A minibinder for a cyanobacterial addiction module antitoxin

The target is an addiction module antitoxin from Cyanobacteriota, or possibly one domain of it: MQNDSFLIKIDLTPEYQRNLKSLAKKYRKIRSDTQSFITELQKVHLLGDRLTGFDEDVYIYKARVKNSNIQKGKSAGYRVIYLLESETSILLLTIYSKSEQEDITDHDINSILDEFYKDE

The starting design is a helical minibinder of 82 residues: SREAFERAVRRFRLRLVVHRRGGFPASEFADFSRRQAGNPSLEPEIRAFFSEMERILIEYNGSPDLPDILEAALRAFIRAMQ

Folding the sequences together gives this model.
């Protein structure tokens, strides 16, 4: 059997890219930390906890990603919010540092989705 | 309609992906299928599909082959609706 992990597409929202750039100014190892996370997602794993408060057909997850720039574990590191868009497609919605802000709200997530799909 | 059919296939396929990864048990998947089979907003052929999926989920509950059986049944449904 072929390993289907080769077929998983990872797309990034503009919100994710903006936040990544902003965080990179402070945390120079963020790109390697998040690349490790992306690699694990492409192995067809569902990482993190599914968020409630969305339609039963919508699969949004919050994953904890270590921040190797600080001396704390995953509980104080980054949070990545992603959507399982299809069997073979994952969309990274946003990234933030738990040490810098409270957890993202359902309203914020809906805003990111609305902006990304506004022309569809 | 073709749109409703394709939407039903996508909904079921995505749930099957999550089920394969242990995100919810077969009984929850069967409950979802039963709710769709009884949904008067869905076309009769789509309701019949979900009724058949509920039957498979119940009959093969606990079988390690259940996810593959569901995938095969989904593909047969897609072929039948062409």
């Amino acid at each position: 059997m072929q390993n289907d992990s080769f077929l998983i597409k990872i797309d990034l929202t503009p919100e994710y890219q903006r936040n990544l750039k902003s965080l990179a100014k402070k945390y120079r190892k963020i790109r390697s930390d998040t690349q490790s996370f992306i690699t694990e997602l492409q192995k067809v794993h569902l990482l993190g906890d599914r968020l409630t408060g969305f339609d039963e057909d919508v699969y949004i997850y919050k994953a904890r990603v270590k921040n190797s720039n600080i001396q704390k574990g995953k509980s104080a590191g980054y949070r990545v919010i992603y959507l399982l868009e299809s069997e073979t497609s994952i969309l990274l919605l946003t990234i933030y540092s738990k040490s810098e802000q409270e957890d993202i709200t359902d309203h914020d997530i809906n805003s990111i989705l609305d902006e990304f799909y506004k022309d569809e | 309609s073709r749109e409703a059919f394709e939407r039903a296939v996508r909904r079921f396929r995505l749930r099957l992906v999550v089920h394969r990864r242990g995100g919810f048990p077969a009984s929850e998947f069967a409950d979802f299928s039963r709710r769709q089979a009884g949904n008067p907003s869905l076309e009769p052929e789509i309701r019949a599909f979900f009724s058949e999926m509920e039957r498979i989920l119940i009959e093969y509950n606990g079988s390690p082959d259940l996810p593959d059986i569901l995938e095969a049944a989904l593909r047969a449904f897609i072929r039948a609706m062409q």

The site on the target consists of strands and neighbouring loops. Leu46, Tyr59, Tyr61 and Leu84 provide nonpolar and aromatic surface, while Glu56, Asp57 and Glu87 provide negative charge. The binder meets them mainly with its first helix.

All structures and outcomes described here are a model's predictions, plausible but untested by experiment. Each trial mutates the template, the best design so far, which at first is the starting design.

Trial 1 changes Arg15 to Asn in the binder's first helix. The arginine forms salt bridges with target Glu56 and Asp57, and hydrogen bonds with Tyr59 and the Glu56 backbone. Predicted affinity decreases sharply. The variant cannot be placed reliably on the target, probably because a short, neutral amide has neither the reach nor the charge to hold the acidic loop.

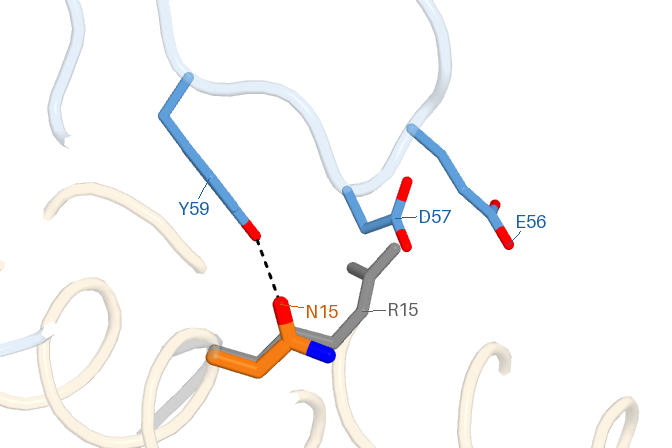
Arg15 to Asn, with the old side chain in gray, the new one in orange, and target Glu56, Asp57 and Tyr59 in blue. Throughout, dashed lines are the polar contacts of just the one model drawn; the text counts only contacts that most of the models share.

Trial 2 combines Val18 to Ala in the first helix with Gln36 to Arg in the second. The valine rests against target Leu46 and Tyr59, whereas the glutamine only grazes Glu56. The pair comes out far behind in the prediction, with no dependable binding geometry. Lost nonpolar contact at position 18 is a plausible cause, although the new arginine may contribute.

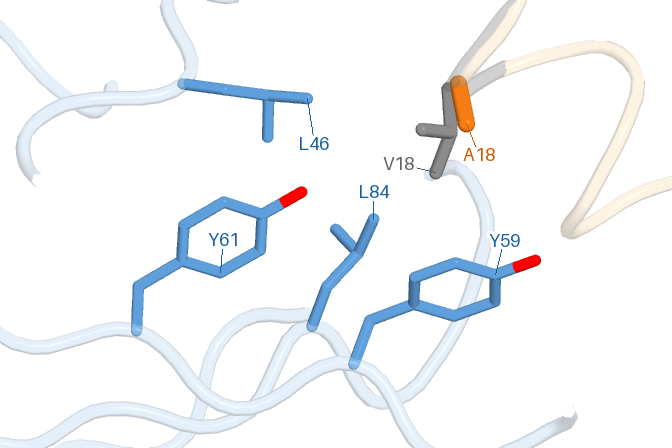
Val18 to Ala, overlaid on the template's pose, with target Leu46, Tyr59, Tyr61 and Leu84.

In trial 3, Val17 to Trp in the first helix accompanies Arg35 to Glu in the second. The valine touches target Glu87, and the arginine pairs with target Glu56. Computed binding goes down steeply, and the arrangement of the complex becomes uncertain. The indole may be too bulky, the new carboxylate may repel Glu56, or both.

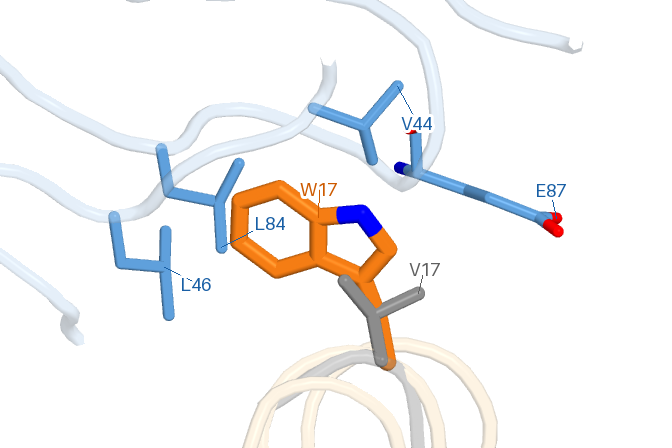
Val17 to Trp, superimposed on the template's pose, near target Val44, Leu46, Leu84 and Glu87.

Trial 4 changes Arg11 to Leu and Arg35 to Ala. Arg11, in the first helix, lies against target Asp57 and forms a salt bridge with it, while Arg35 pairs with the adjacent Glu56. Predicted binding is greatly reduced, and no clear pose emerges. Withdrawing both positive charges probably weakens attraction to the acidic loop, though their shares cannot be separated.

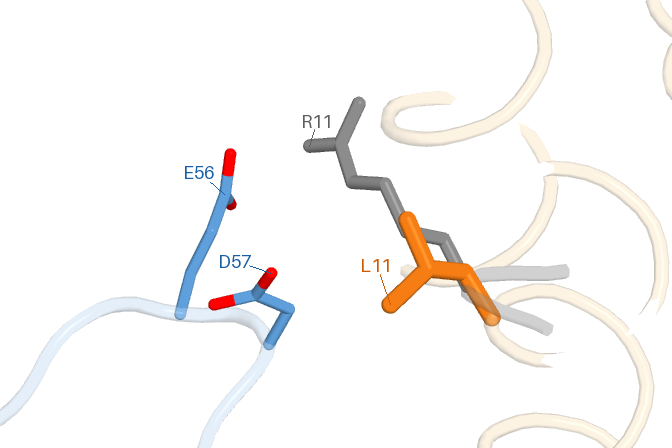
Arg11 to Leu beside target Glu56 and Asp57.

Trial 5 pairs Arg13 to Phe, in the first helix, with Arg35 to Lys. These arginines form salt bridges with target Glu87 and Glu56, respectively. The result is a large decrease in predicted affinity, without a trustworthy pose. Phenylalanine cannot form an ion pair, and lysine keeps the charge but has less reach, so either could be responsible.

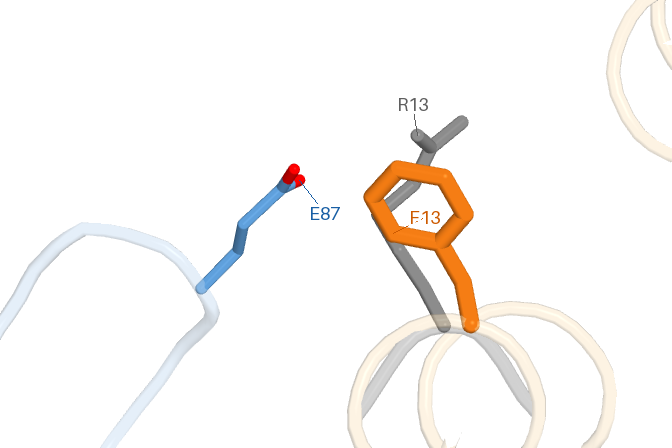
Arg13 to Phe, laid over the template's pose, with target Glu87.

Trial 6 makes a single mutation, Leu14 to Tyr. This leucine projects from the first helix onto target Tyr59, Leu84 and Ser86. Computed binding goes far down. The model finds no convincing placement, which suggests that a long, rigid ring with a polar tip fits poorly in the space that leucine occupies.

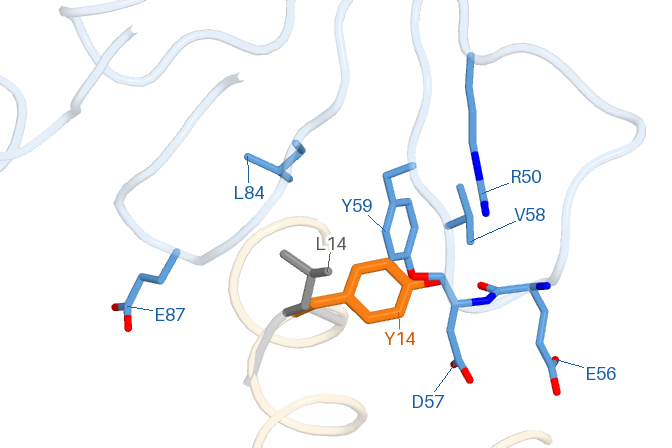
Leu14 to Tyr, overlaid on the template's pose, among target residues including Asp57, Tyr59 and Leu84.

Trial 7 combines Leu14 to Tyr with Arg13 to Lys, altering both that nonpolar contact and the partner of target Glu87. This variant also falls far behind in the prediction and lacks a reliable pose. The tyrosine alone is enough to produce such a loss, so little can be learned about the lysine.

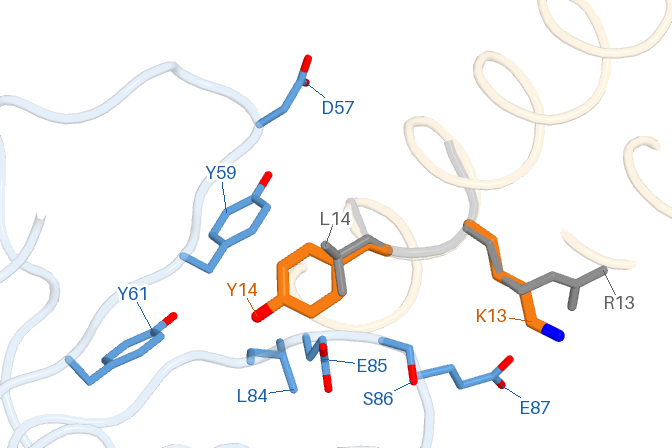
Leu14 to Tyr and Arg13 to Lys, set on the template's pose, with target residues including Tyr59, Leu84, Ser86 and Glu87.

Trial 8 changes Leu14 to Lys, at the contact with target Tyr59, Leu84 and Ser86, and Arg35 to Lys, opposite target Glu56. Predicted binding is strongly reduced, leaving the new contacts uncertain. Burying a charge against nonpolar side chains is likely to be costly, but an effect at position 35 cannot be excluded.

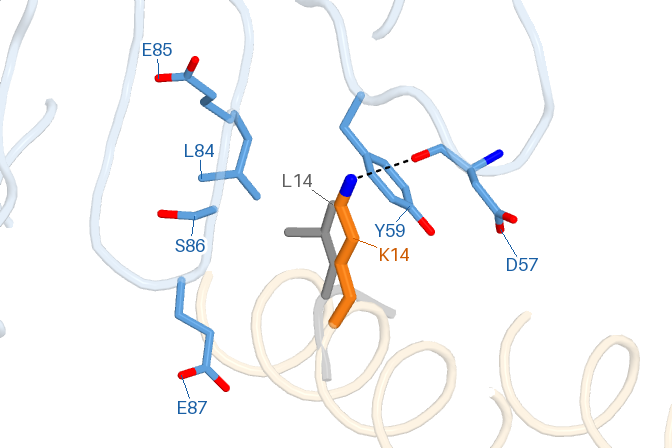
Leu14 to Lys with nearby target residues, including Tyr59, Leu84 and Ser86.

Trial 9 changes Arg21 to Asn at the end of the first helix. The arginine lies across target Val44 and Leu46 and hydrogen bonds to the Val44 backbone. Predicted affinity increases greatly, and the variant becomes the template. Asparagine keeps the bond to Val44 and the packing against Leu46, and also bonds to the Leu46 backbone. Its amide both donates and accepts hydrogen bonds, which probably suits this exposed main chain better than a long, flexible side chain that only donates.

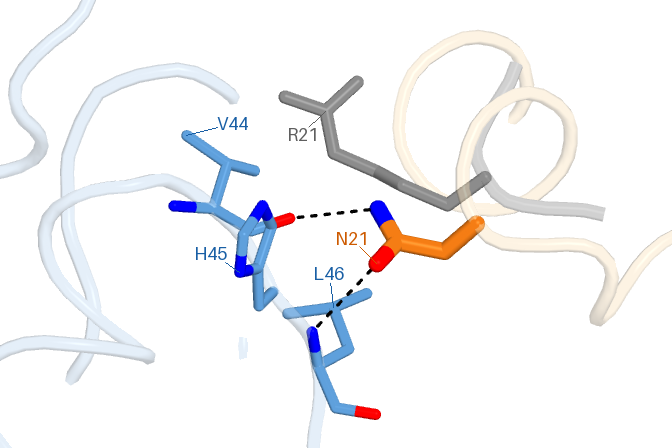
Arg21 to Asn beside target Val44, His45 and Leu46.

Trial 10 introduces Phe12 to Val in the first helix and Ser51 to Ala in the third. Neither original residue has a lasting contact with the target. Predicted binding is improved, and both mutations are carried forward. The new residues make no steady contact either, so the interface does not explain the gain. An effect on the binder's own packing or helix stability is possible.

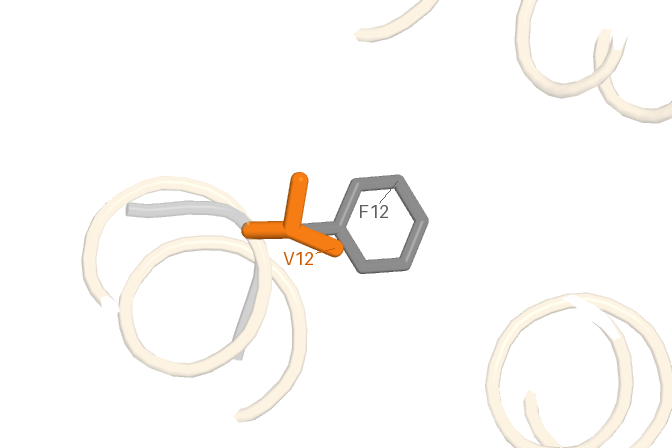
Phe12 to Val, with no target residue near enough to be drawn.

Trial 11 changes Gly23 to His and Phe24 to Met in the loop after the first helix. The glycine has no persistent partner on the target, and the phenylalanine just brushes target Tyr59. The pair comes out ahead in the prediction and joins the template. His23 packs against target Leu46 and Tyr61, hydrogen bonding to Tyr61 and the Leu46 backbone, while Met24 settles on Tyr59. Bringing the loop into the interface probably accounts for the gain, though neither mutation can be credited alone.

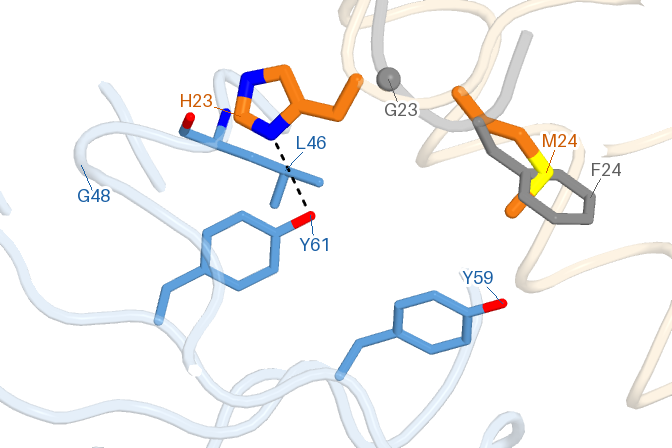
Gly23 to His and Phe24 to Met with target Leu46, Gly48, Tyr59 and Tyr61.

Trial 12 changes Arg7 to Asn and Val17 to Ile, both in the first helix. In this template Arg7 pairs with target Asp57, and Val17 touches target Leu84 and Glu87. Predicted binding is essentially unchanged, so the template stays. Asn7 gives up the salt bridge, while Ile17 keeps the valine's contacts and also reaches target Leu46. The effects may both be small, or they may cancel.

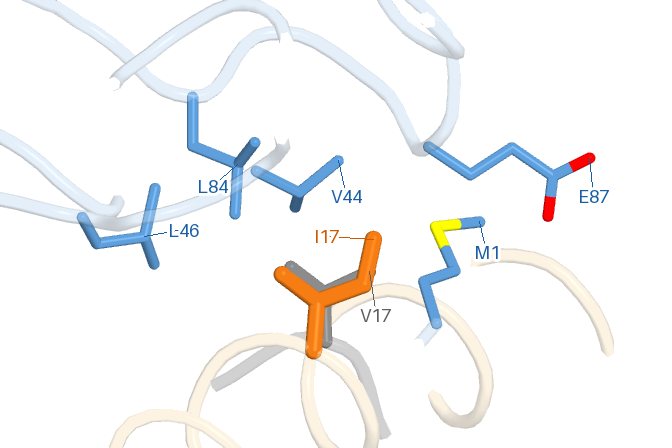
Val17 to Ile among target residues including Leu46, Leu84 and Glu87.

Trial 13 changes Arg11 to Lys. The arginine now forms salt bridges with target Glu56 and Asp57 and leans on the latter. Computed binding holds about level, and the mutation is not kept. Lysine retains the Asp57 contacts but not the link to Glu56. Binder Arg7 also loses its salt bridge to Asp57, and binder Arg15 its bridge to Glu56. Some individual ion pairs seem dispensable as long as positive charge still faces the loop.

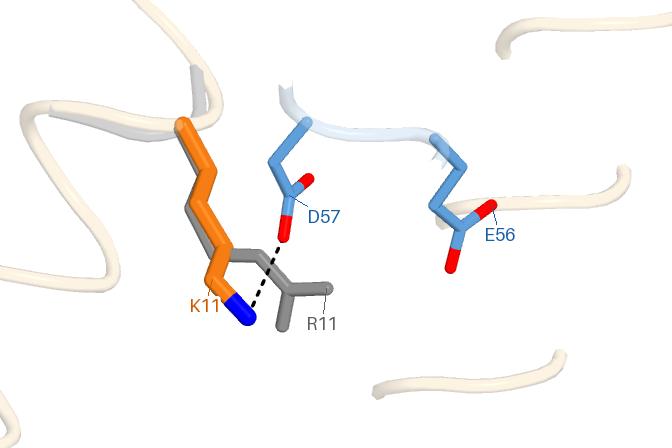
Arg11 to Lys next to target Glu56 and Asp57.

Trial 14 applies Leu14 to Tyr together with Arg35 to Leu. Here Leu14 sits against target Leu84 and Ser86, and Arg35 still pairs with target Glu56. Predicted affinity drops heavily, and no credible pose remains. The added contacts at binder positions 21 to 24 apparently cannot offset this pair, in which the tyrosine is the likelier cause given trial 6.

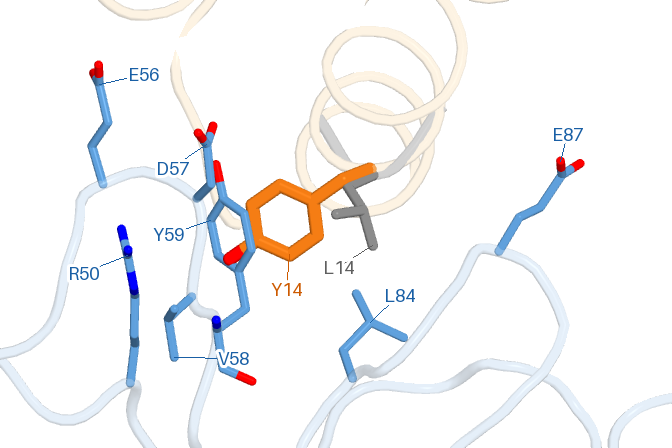
Leu14 to Tyr, superimposed on the template's pose, near target residues including Tyr59, Leu84 and Glu87.

Trial 15 makes Val17 to Ile on its own, at the contact with target Leu84 and Glu87. The prediction is roughly a tie, and the template is retained. Isoleucine touches the same residues. Elsewhere, binder Glu28 gains a salt bridge with target Arg50, and binder Arg11 stops packing against target Asp57. There seems to be room for the extra carbon but no reward, which also suggests that losing Arg7 costs little in trial 12.

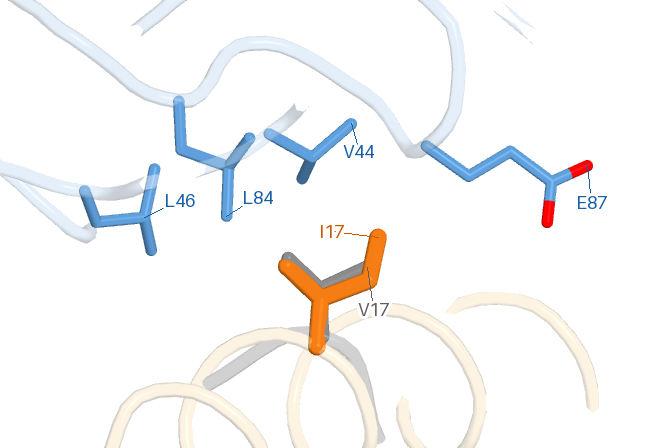
Val17 to Ile with target Val44, Leu46, Leu84 and Glu87.

Trial 16 changes Arg15 to Pro and His19 to Leu in the first helix. Arg15 pairs with target Glu56 and Asp57 and bonds to the Glu56 backbone, while His19 has no stable target contact. Predicted binding is much reduced. Pro15 touches target Tyr59 instead of the acidic loop, and Leu19 stays out of the interface. Binder Arg7 and Arg11 also lose contacts with that loop, although binder Glu28 gains a salt bridge with target Arg50. As in trial 1, losing the arginine is the likely cause, and proline may also distort the helix.

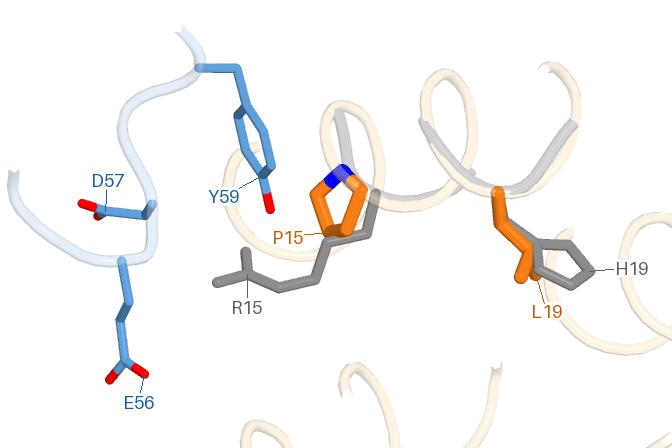
Arg15 to Pro and His19 to Leu with target Glu56, Asp57 and Tyr59.

Trial 17 combines Arg11 to Lys, facing target Glu56 and Asp57, with Leu14 to Ile, at the contact with target Leu84 and Ser86. Predicted affinity stays about the same, and neither mutation is adopted. The salt bridges shift as in trial 13. Ile14 lies against target Tyr59 and Leu84, while binder Val17 loses touch with Leu84. Isoleucine is probably tolerated because it matches leucine in size and nonpolar character.

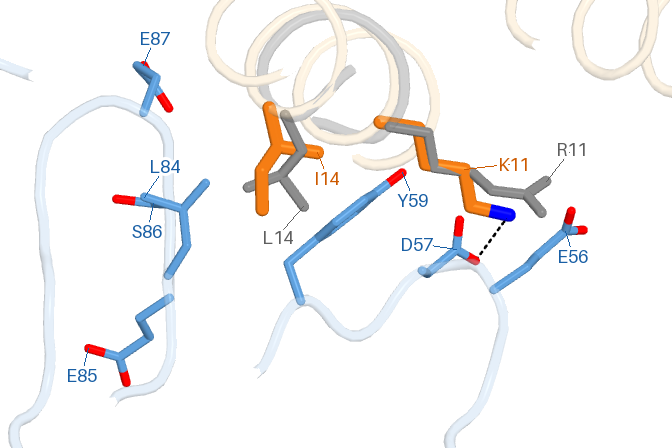
Leu14 to Ile and Arg11 to Lys among target residues including Glu56, Asp57, Tyr59, Leu84 and Ser86.

The best design of the series is the template from trial 11, which is far ahead of the start in predicted binding and has a confidently modelled interface. It carries Phe12 to Val, Arg21 to Asn, Gly23 to His, Phe24 to Met and Ser51 to Ala.

Its sequence is: SREAFERAVRRVRLRLVVHRNGHMPASEFADFSRRQAGNPSLEPEIRAFFAEMERILIEYNGSPDLPDILEAALRAFIRAMQ

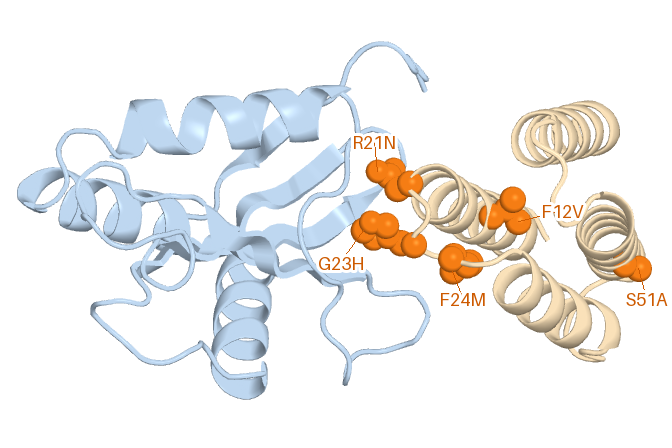
The whole final complex, with the target in pale blue, the binder in pale orange, and side chains that differ from the start as orange spheres.

Against this target, the predictions favor a helix with compact aliphatic side chains flanked by positive charge. Binder position 14 suits Leu or Ile and position 17 Val or Ile, both against target Leu84, while Val18 covers target Tyr59. At the target's Glu56 and Asp57, binder Arg15 has the clearest support, position 11 accepts Arg or Lys, and Arg7 appears dispensable. Binder Arg13, opposite target Glu87, and Arg35, opposite target Glu56, are prudent to keep, although like Val18 they are never varied alone.

Along the target backbone at Val44 and Leu46, the predictions favor a short amide, Asn, at binder position 21. They also favor His23 with Met24 against the target's tyrosines, and Val12 with Ala51 away from the interface. They argue most directly against tyrosine at position 14 and the loss of Arg15. With less certainty, they also disfavor a charge at 14, a large ring at 17, a smaller side chain at 18, and stripping positive charge from around the target's acidic loop.